# Designing a nanobody against MepB

The target is the MepB protein from Sphingobacterium: MIKELKQLGEILSKNITNLTEDKDCAGYFGFNFQLDQRNIKFRKAKITPTKVGQFVTLWKRDAQGQTTAFTADDAIDYYIIAAEQEPHAGLFVFPKQVLIDRQILTTAQKEGKRGFRVYPDWSITQNKQATQSKNWQGQYFIDLRIPTQEIKEKLTAILQMS

The starting nanobody, numbered sequentially along its chain, is: EVQLVESGGGLVQPGGSLRLSCAASGRTSSITEMAWYRQAPGKGRELVAGITDYDDTNYADSVKGRFTISRDNAKNTLYLQMNSLRPEDTAVYYCVAFVPVPTSPYTPYSKYIKYWGQGTLVTVSS

Structure prediction before any mutation:
């Protein structure tokens, strides 16, 4: 089990269940699991050398075998994107509705994206569009280097746990 | 190892167009991003455009709308279409390939080895 999944279960004192690997996205460390009855899709983003932030793929195969964005109708409650850049580490915990609102997930009105860029708190953005993305993403970003109790409080709030 | 050979440079009038090519050979399957850098006389190297193996592109502000980066994976070739050229575009253009340095099977790449071509001169002059 990768360290981020182990850490999530430990911090929340909850079992990770129904853990499966998404082998189609192995390069982005894809996993699917349940946490306290919530369906979660997990990925780790990658650093790319010429552009600030990190890139993550987020796609599935359609009935014809072609890659396509995930959809608003998929049975996934949260998308968790890990980002690491030594010594920094963090998690984006995105509720489905946030990715719908940002047109990352496919809806009836618009096709979503098969990948997108995330901007951890430590990324320094220099253009307006990247800064706007960093700002809305930051509401769902958890720095894993802060005290464990603070991480737990932020996770509990985003995941709407009691 | 990766080897890069640029071509397509030359002399062109302002407002003209050129297409640069960069042929990659060697361990090309390890490349996750390629880019064009340029170096004008007396200046440092600057990023012009980059493209990832997932076709995520990046352009310097000075070339947006005029230059287009693309790649042909079957031929391991990187292209830079340069339109509406100006005298300030005069530089040696370098092809660069980025190969990640793996640190662990569970950790995303954080460092890259750069492989540089020898450069191709573009002169924009009346």
């Amino acid at each position: 089990m990768i360290k981020e999944l182990k850490q999530l279960g430990e911090i929340l004192s909850k079992n990770i269940t129904n853990l499966t690997e998404d082998k189609d996205c192995a390069g982005y460390f894809g996993f699917n699991f349940q946490l306290d009855q919530r369906n979660i899709k997990f990925r780790k983003a990658k650093i790319t050398p010429t552009k600030v932030g990190q890139f993550v793929t987020l796609w599935k195969r359609d009935a014809q075998g072609q890659t396509t964005a995930f959809t608003a109708d998929d049975a996934i409650d949260y998308y968790i994107i890990a980002a690491e850049q030594e010594p920094h580490a963090g998690l984006f915990v995105f509720p489905k509705q946030v990715l719908i609102d940002r047109q990352i997930l496919t809806t009836a009105q618009k096709e979503g994206k098969r990948g997108f860029r995330v901007y951890p708190d430590w990324s320094i953005t220099q253009n307006k569009q990247a800064t706007q993305s960093k700002n809305w993403q930051g509401q769902y970003f958890i720095d894993l280097r802060i005290p464990t109790q603070e991480i737990k409080e932020k996770l509990t709030a985003i995941l709407q746990m009691s | 190892e990766v080897q890069l050979v640029e071509s397509g440079g030359g002399l062109v009038q302002p407002g003209g167009s050129l297409r640069l090519s960069c042929a990659a050979s060697g361990r090309t399957s390890s490349i996750t991003e390629m880019a064009w850098y340029r170096q004008a006389p007396g200046k440092g190297r600057e990023l012009v455009a980059g493209i990832t193996d997932y076709d995520d592109t990046n352009y310097a502000d000075s070339v947006k709308g005029r230059f287009t980066i693309s790649r042909d994976n079957a031929k391991n070739t990187l292209y830079l279409q340069m339109n509406s050229l100006r005298p300030e575009d005069t530089a040696v253009y370098y092809c660069v390939a980025f190969v990640p340095v793996p640190t662990s099977p569970y950790t995303p790449y954080s460092k890259y080895i750069k492989y540089w071509g020898q450069g191709t001169l573009v002169t924009v002059s009346s």

Every structure and binding outcome here comes from computation, and none has been measured.

1. Binder N58, in CDR2, hydrogen-bonds to the backbone of target T50 and rests against target K51. Which way does N58D move binding? Downward, by prediction, so the starting design remains the parent, the best design so far and the base for the next step. The variant cannot be placed reliably on the target. A plausible reason is that aspartate, despite its similar shape, lacks the amide that lets asparagine donate a hydrogen bond.

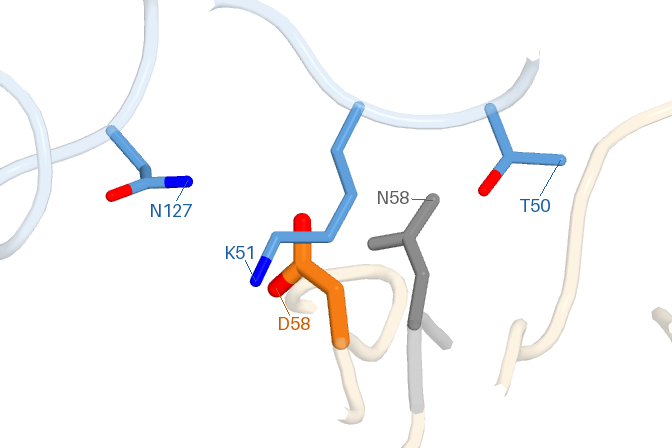
Binder N58D beside target T50, K51 and N127, with the old side chain gray, the new one orange and target residues blue. Throughout, dashed lines are the polar contacts of just the one model drawn; the description keeps to bonds found in a majority of the models.

2. Binder F98, in CDR3, lies against target P49 and T50. Would F98M strengthen the grip? No, the predicted grip is far weaker, and the parent stays. No dependable model of the complex emerges, but flat aromatic rings often sit well against proline, and flexible methionine may be a poor substitute for that surface.

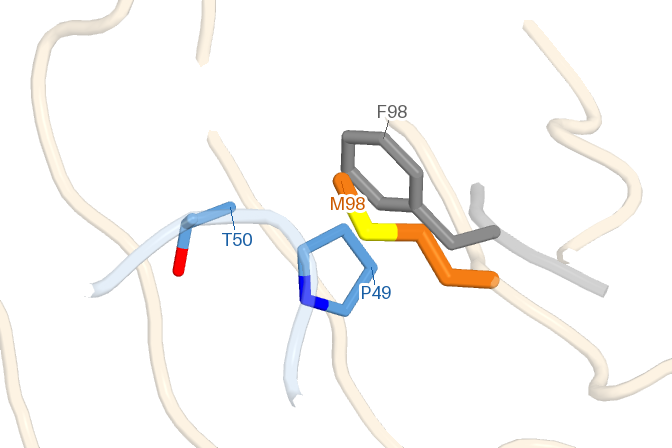
Binder F98M beside target P49 and T50.

3. Now take N58D/F98W, which changes both the asparagine at target T50 and K51 and the ring at target P49 and T50. Is this a stronger binder than the parent, or a weaker one? A far weaker one, the prediction says, and it is dropped. Its binding geometry is uncertain. Because N58D alone costs less, tryptophan probably adds harm of its own, perhaps by being too bulky for the space phenylalanine fills.

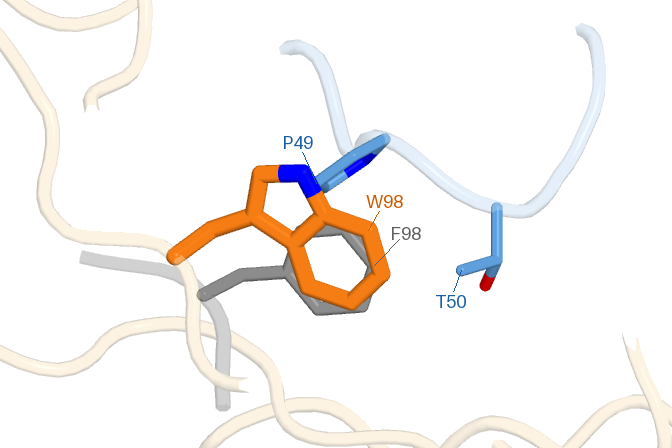
The binder's F98W mutation with target P49 and T50.

4. Binder D56, in CDR2, forms salt bridges with target K51 and R117. Is D56A worse at binding than the parent? Yes, it is predicted to be worse, so aspartate stays. Alanine makes no lasting contact, and the backbone hydrogen bond between binder T57 and target K51 goes too. Binder Y54 leaves target T57 and binder P108 leaves target K44, while binder Y106 and T107 pick up target F29 and E84, respectively. The likeliest cost is removing a negative charge from a positive patch.

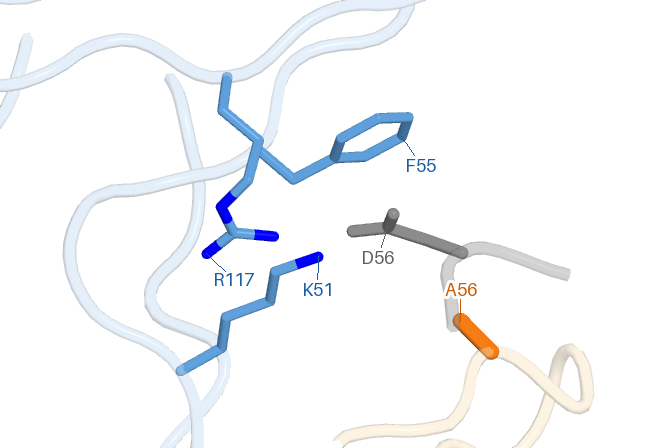
Binder D56A near target K51, F55 and R117.

5. Binder Y54 leans on target F55 and T57, while binder Y112 touches target I47 and P49 and hydrogen-bonds to the I47 backbone. Is Y54R/Y112I likely to reinforce the interaction? No, it is expected to undermine it severely, and the parent is kept. The new contacts cannot be read with confidence. Each mutation removes an aromatic ring from a largely nonpolar contact, which may explain the loss, though we cannot say which matters more.

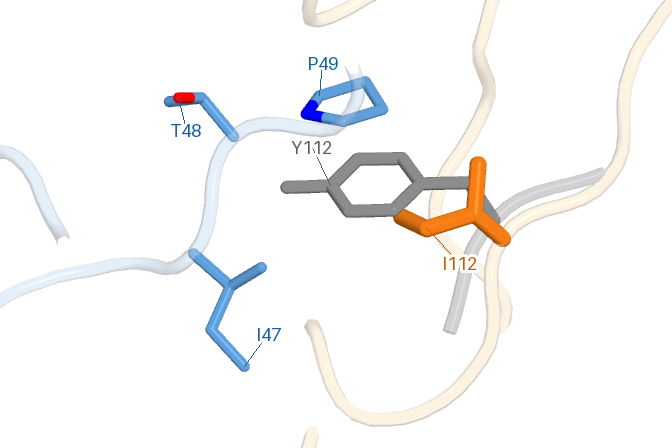
Binder Y112I near target I47, T48 and P49, with the variant laid onto the earlier design's pose.

6. Y54F/D56E removes the hydroxyl from the ring at target F55 and T57, and lengthens the acid paired with target K51 and R117. If built, would this variant beat the parent? Most likely yes, by prediction, and it becomes the new parent. Binder F54 keeps the ring's contacts, and binder E56 keeps the salt bridges while also reaching target F55, although binder T57 loses its backbone hydrogen bond to target K51. Preserving ring and charge while adjusting the fit may be what helps, but neither mutation can claim the gain alone.

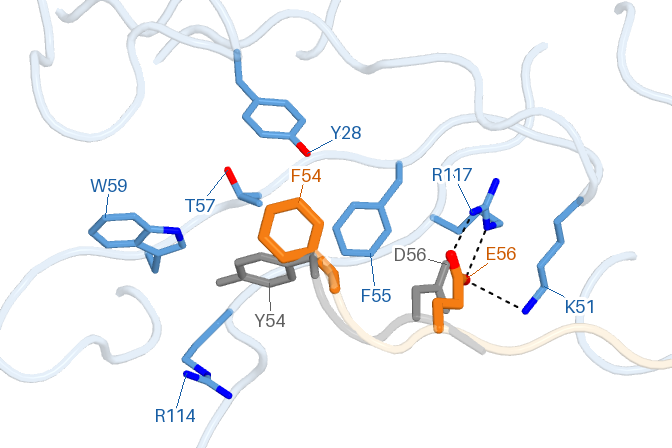
Binder Y54F/D56E among target Y28, K51, F55, T57, W59, R114 and R117.

7. Binder F98 covers target P49 and T50, and binder Y112 meets target I47 and P49. In which direction does F98A/Y112L shift binding? Steeply downward in the computation, so neither mutation is kept. The variant has no trustworthy placement on the target. Taking away the rings around target P49 probably leaves that loop poorly held, in line with the earlier losses involving these positions.

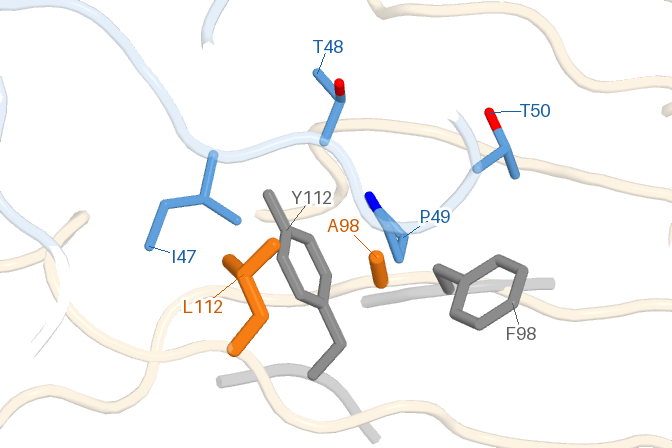
Binder F98A/Y112L along target I47, T48, P49 and T50.

8. Binder G50 only grazes target T50, and binder Y109 just brushes target K46 and I47. Would G50Q/Y109F tighten the hold? No, the modelled hold is much looser, and the parent stands. There is no reliable structure to explain why. Glutamine may crowd a spot where glycine leaves room for the target loop, but the missing tyrosine hydroxyl could also contribute.

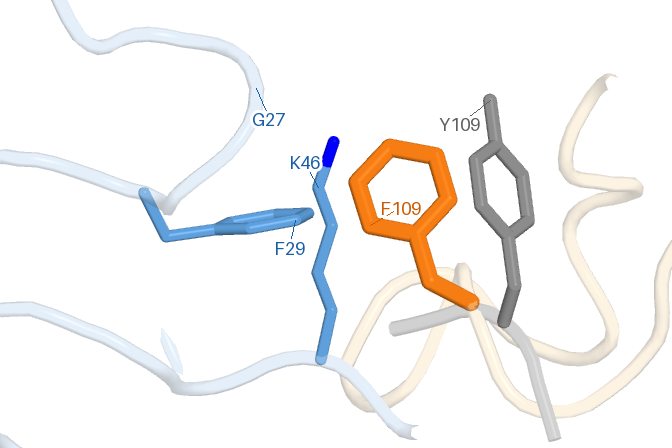
The binder's Y109F mutation near target G27, F29 and K46.

9. In CDR2, binder T52 touches target T48, while binder D53 has no steady partner on the target. Does T52I/D53E make a stronger binder or a weaker one? A stronger one, as computed, and both mutations carry forward. Binder I52 now sits against target F55, and binder E53 lies along target Y28 and hydrogen-bonds to it. Binder F54 moves from target F55 to W59, and binder T57 regains its backbone bond to target K51. Isoleucine plausibly suits the aromatic surface, and glutamate has more reach than aspartate, though this step does not separate their effects.

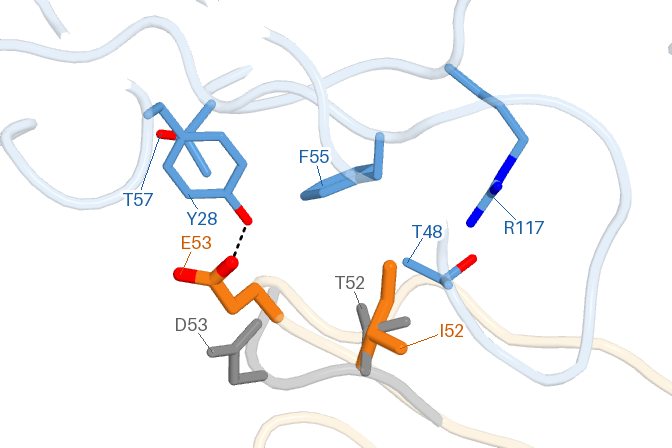
Binder T52I/D53E near target Y28, T48, F55, T57 and R117, with the old binder laid onto the new pose.

10. In this parent, binder Y109 rests against target K46. Does Y109V bind worse? No, it is predicted to bind better, and it takes over as parent. Valine only skims target K46 and I47, but binder P108 now meets target K46 and binder Y112 meets target T48. The benefit may therefore be indirect, with a smaller side chain letting its CDR3 neighbours settle closer.

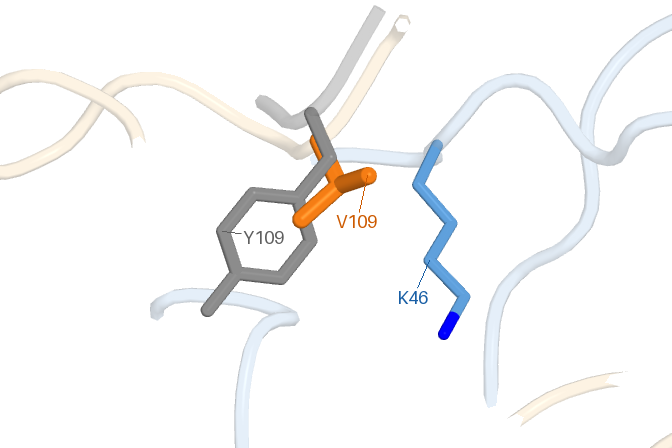
Binder Y109V beside target K46.

11. Binder Y112 now touches target T48 and P49 and still hydrogen-bonds to the backbone of target I47. Is Y112W likely to reinforce the interaction? Yes, the prediction favors it, and tryptophan joins the parent. That hydrogen bond disappears, but the larger ring spans target I47, T48 and P49, and binder N58 gains a hydrogen bond to target T50. Broader coverage of the loop seems to outweigh the losses, which include a salt bridge from binder E53 to target K46 and the contacts of binder P108 with target F29 and K44.

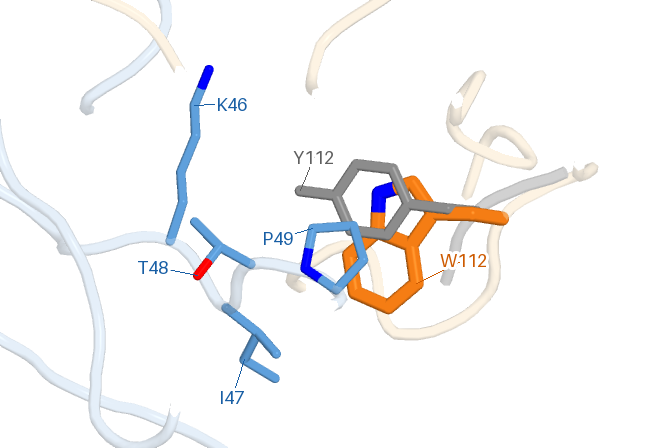
Binder Y112W along target K46, I47, T48 and P49.

12. Binder E53 hydrogen-bonds to target Y28 and touches both it and target F55, while binder W112 covers target I47 through P49. Would E53D/W112F, once made, outdo the parent? Probably not: it is predicted to fall far short and is set aside. Binder D53 keeps the hydrogen bond but loses the packing, and binder F112 misses target T48. Binder N58 also gives up its added bond to target T50, although binder I52 gains target T48 and binder P108 regains target K44. Both new side chains are smaller, so lost surface contact at either or both is a reasonable explanation.

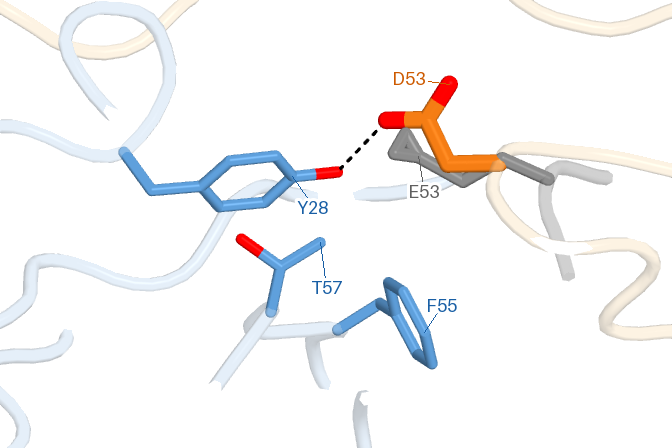
The binder's E53D mutation near target Y28, F55 and T57.

13. Binder I52 sits against target F55, and binder T57 makes a backbone hydrogen bond with target K51. Which way does binding go with I52L/T57Y? Sharply down, according to the prediction, leaving the parent unchanged. Binder Y57 keeps the backbone bond, but binder L52 touches target T48 instead of F55. Binder E53 no longer lies against target Y28 and F55, and binder F54 loses target R114. Either leucine's different branching or tyrosine's bulk could be disturbing how CDR2 fits.

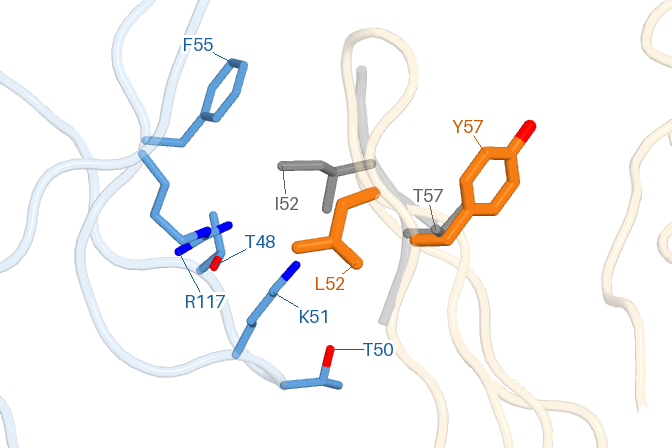
Binder I52L/T57Y among target T48, T50, K51, F55 and R117.

14. Consider binder I52 on its own, still against target F55. Would I52Y strengthen the grip? No, predicted binding stays roughly where it is, and isoleucine is retained. Tyrosine touches both target T48 and F55, while binder Y106 gains contact with target K3 and E4, including a hydrogen bond to the latter. Position 52 evidently has room for a ring, but the contacts do not explain why these additions bring no gain.

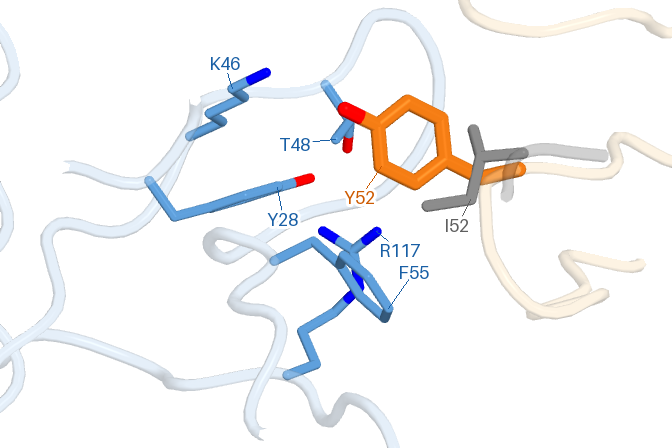
Binder I52Y near target Y28, K46, T48, F55 and R117.

15. Binder E56 pairs with target K51 and R117 and touches target F55. Is E56D stronger than the parent, or weaker? Neither: the two are computed to bind about equally, and glutamate stays. Aspartate keeps the same partners, though binder Y106 loses its backbone hydrogen bond to target K44. Set beside the loss with alanine, this suggests that charge matters more than length here.

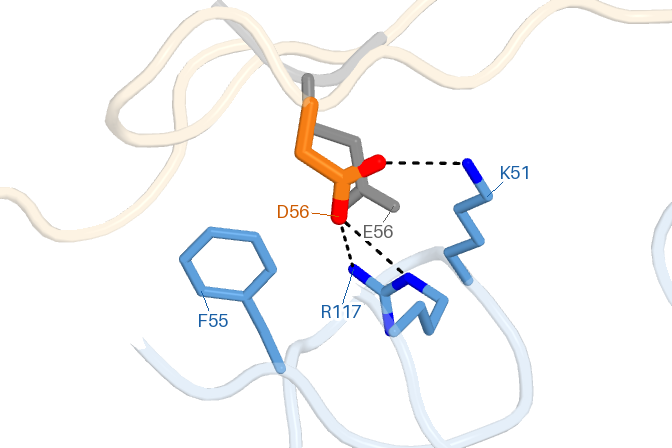
Binder E56D beside target K51, F55 and R117.

The best design overall comes from step 11. It carries T52I/D53E/Y54F/D56E/Y109V/Y112W and is predicted to bind far better than the start, with a confidently modelled interface.

Its sequence is: EVQLVESGGGLVQPGGSLRLSCAASGRTSSITEMAWYRQAPGKGRELVAGIIEFDETNYADSVKGRFTISRDNAKNTLYLQMNSLRPEDTAVYYCVAFVPVPTSPYTPVSKWIKYWGQGTLVTVSS

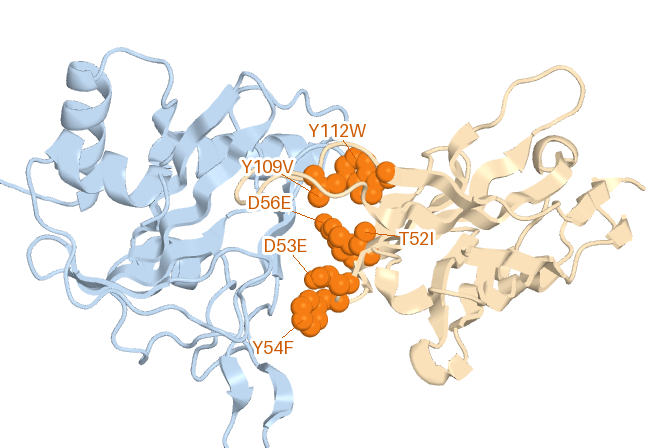
The whole final complex, with the target pale blue, the binder pale orange and the side chains that differ from the start shown as orange spheres.

What, then, does MepB want from a binder? The predictions favor aromatic cover for the target loop from I47 to K51, with phenylalanine at binder position 98 and tryptophan at 112. They also favor the amide of binder N58, which hydrogen-bonds to target T50. Binder E33 and L47 touch the same loop, and binder Y106 and P108 extend the interface, but none of these is varied in the steps above.

In CDR2, the predictions favor an acid of either length at binder position 56, facing target K51 and R117. Around target Y28, F55 and W59, they favor a binder combining isoleucine or tyrosine at 52, glutamate at 53 and phenylalanine at 54. At binder position 109, in CDR3, compact valine is preferred to tyrosine.

They argue against alanine at binder position 56, aspartate at 58, and methionine or probably tryptophan at 98. They also warn against smaller side chains at 98 and 112, and against the pairs Y54R/Y112I, G50Q/Y109F, E53D/W112F and I52L/T57Y, although where mutations come together the blame cannot be assigned to either one.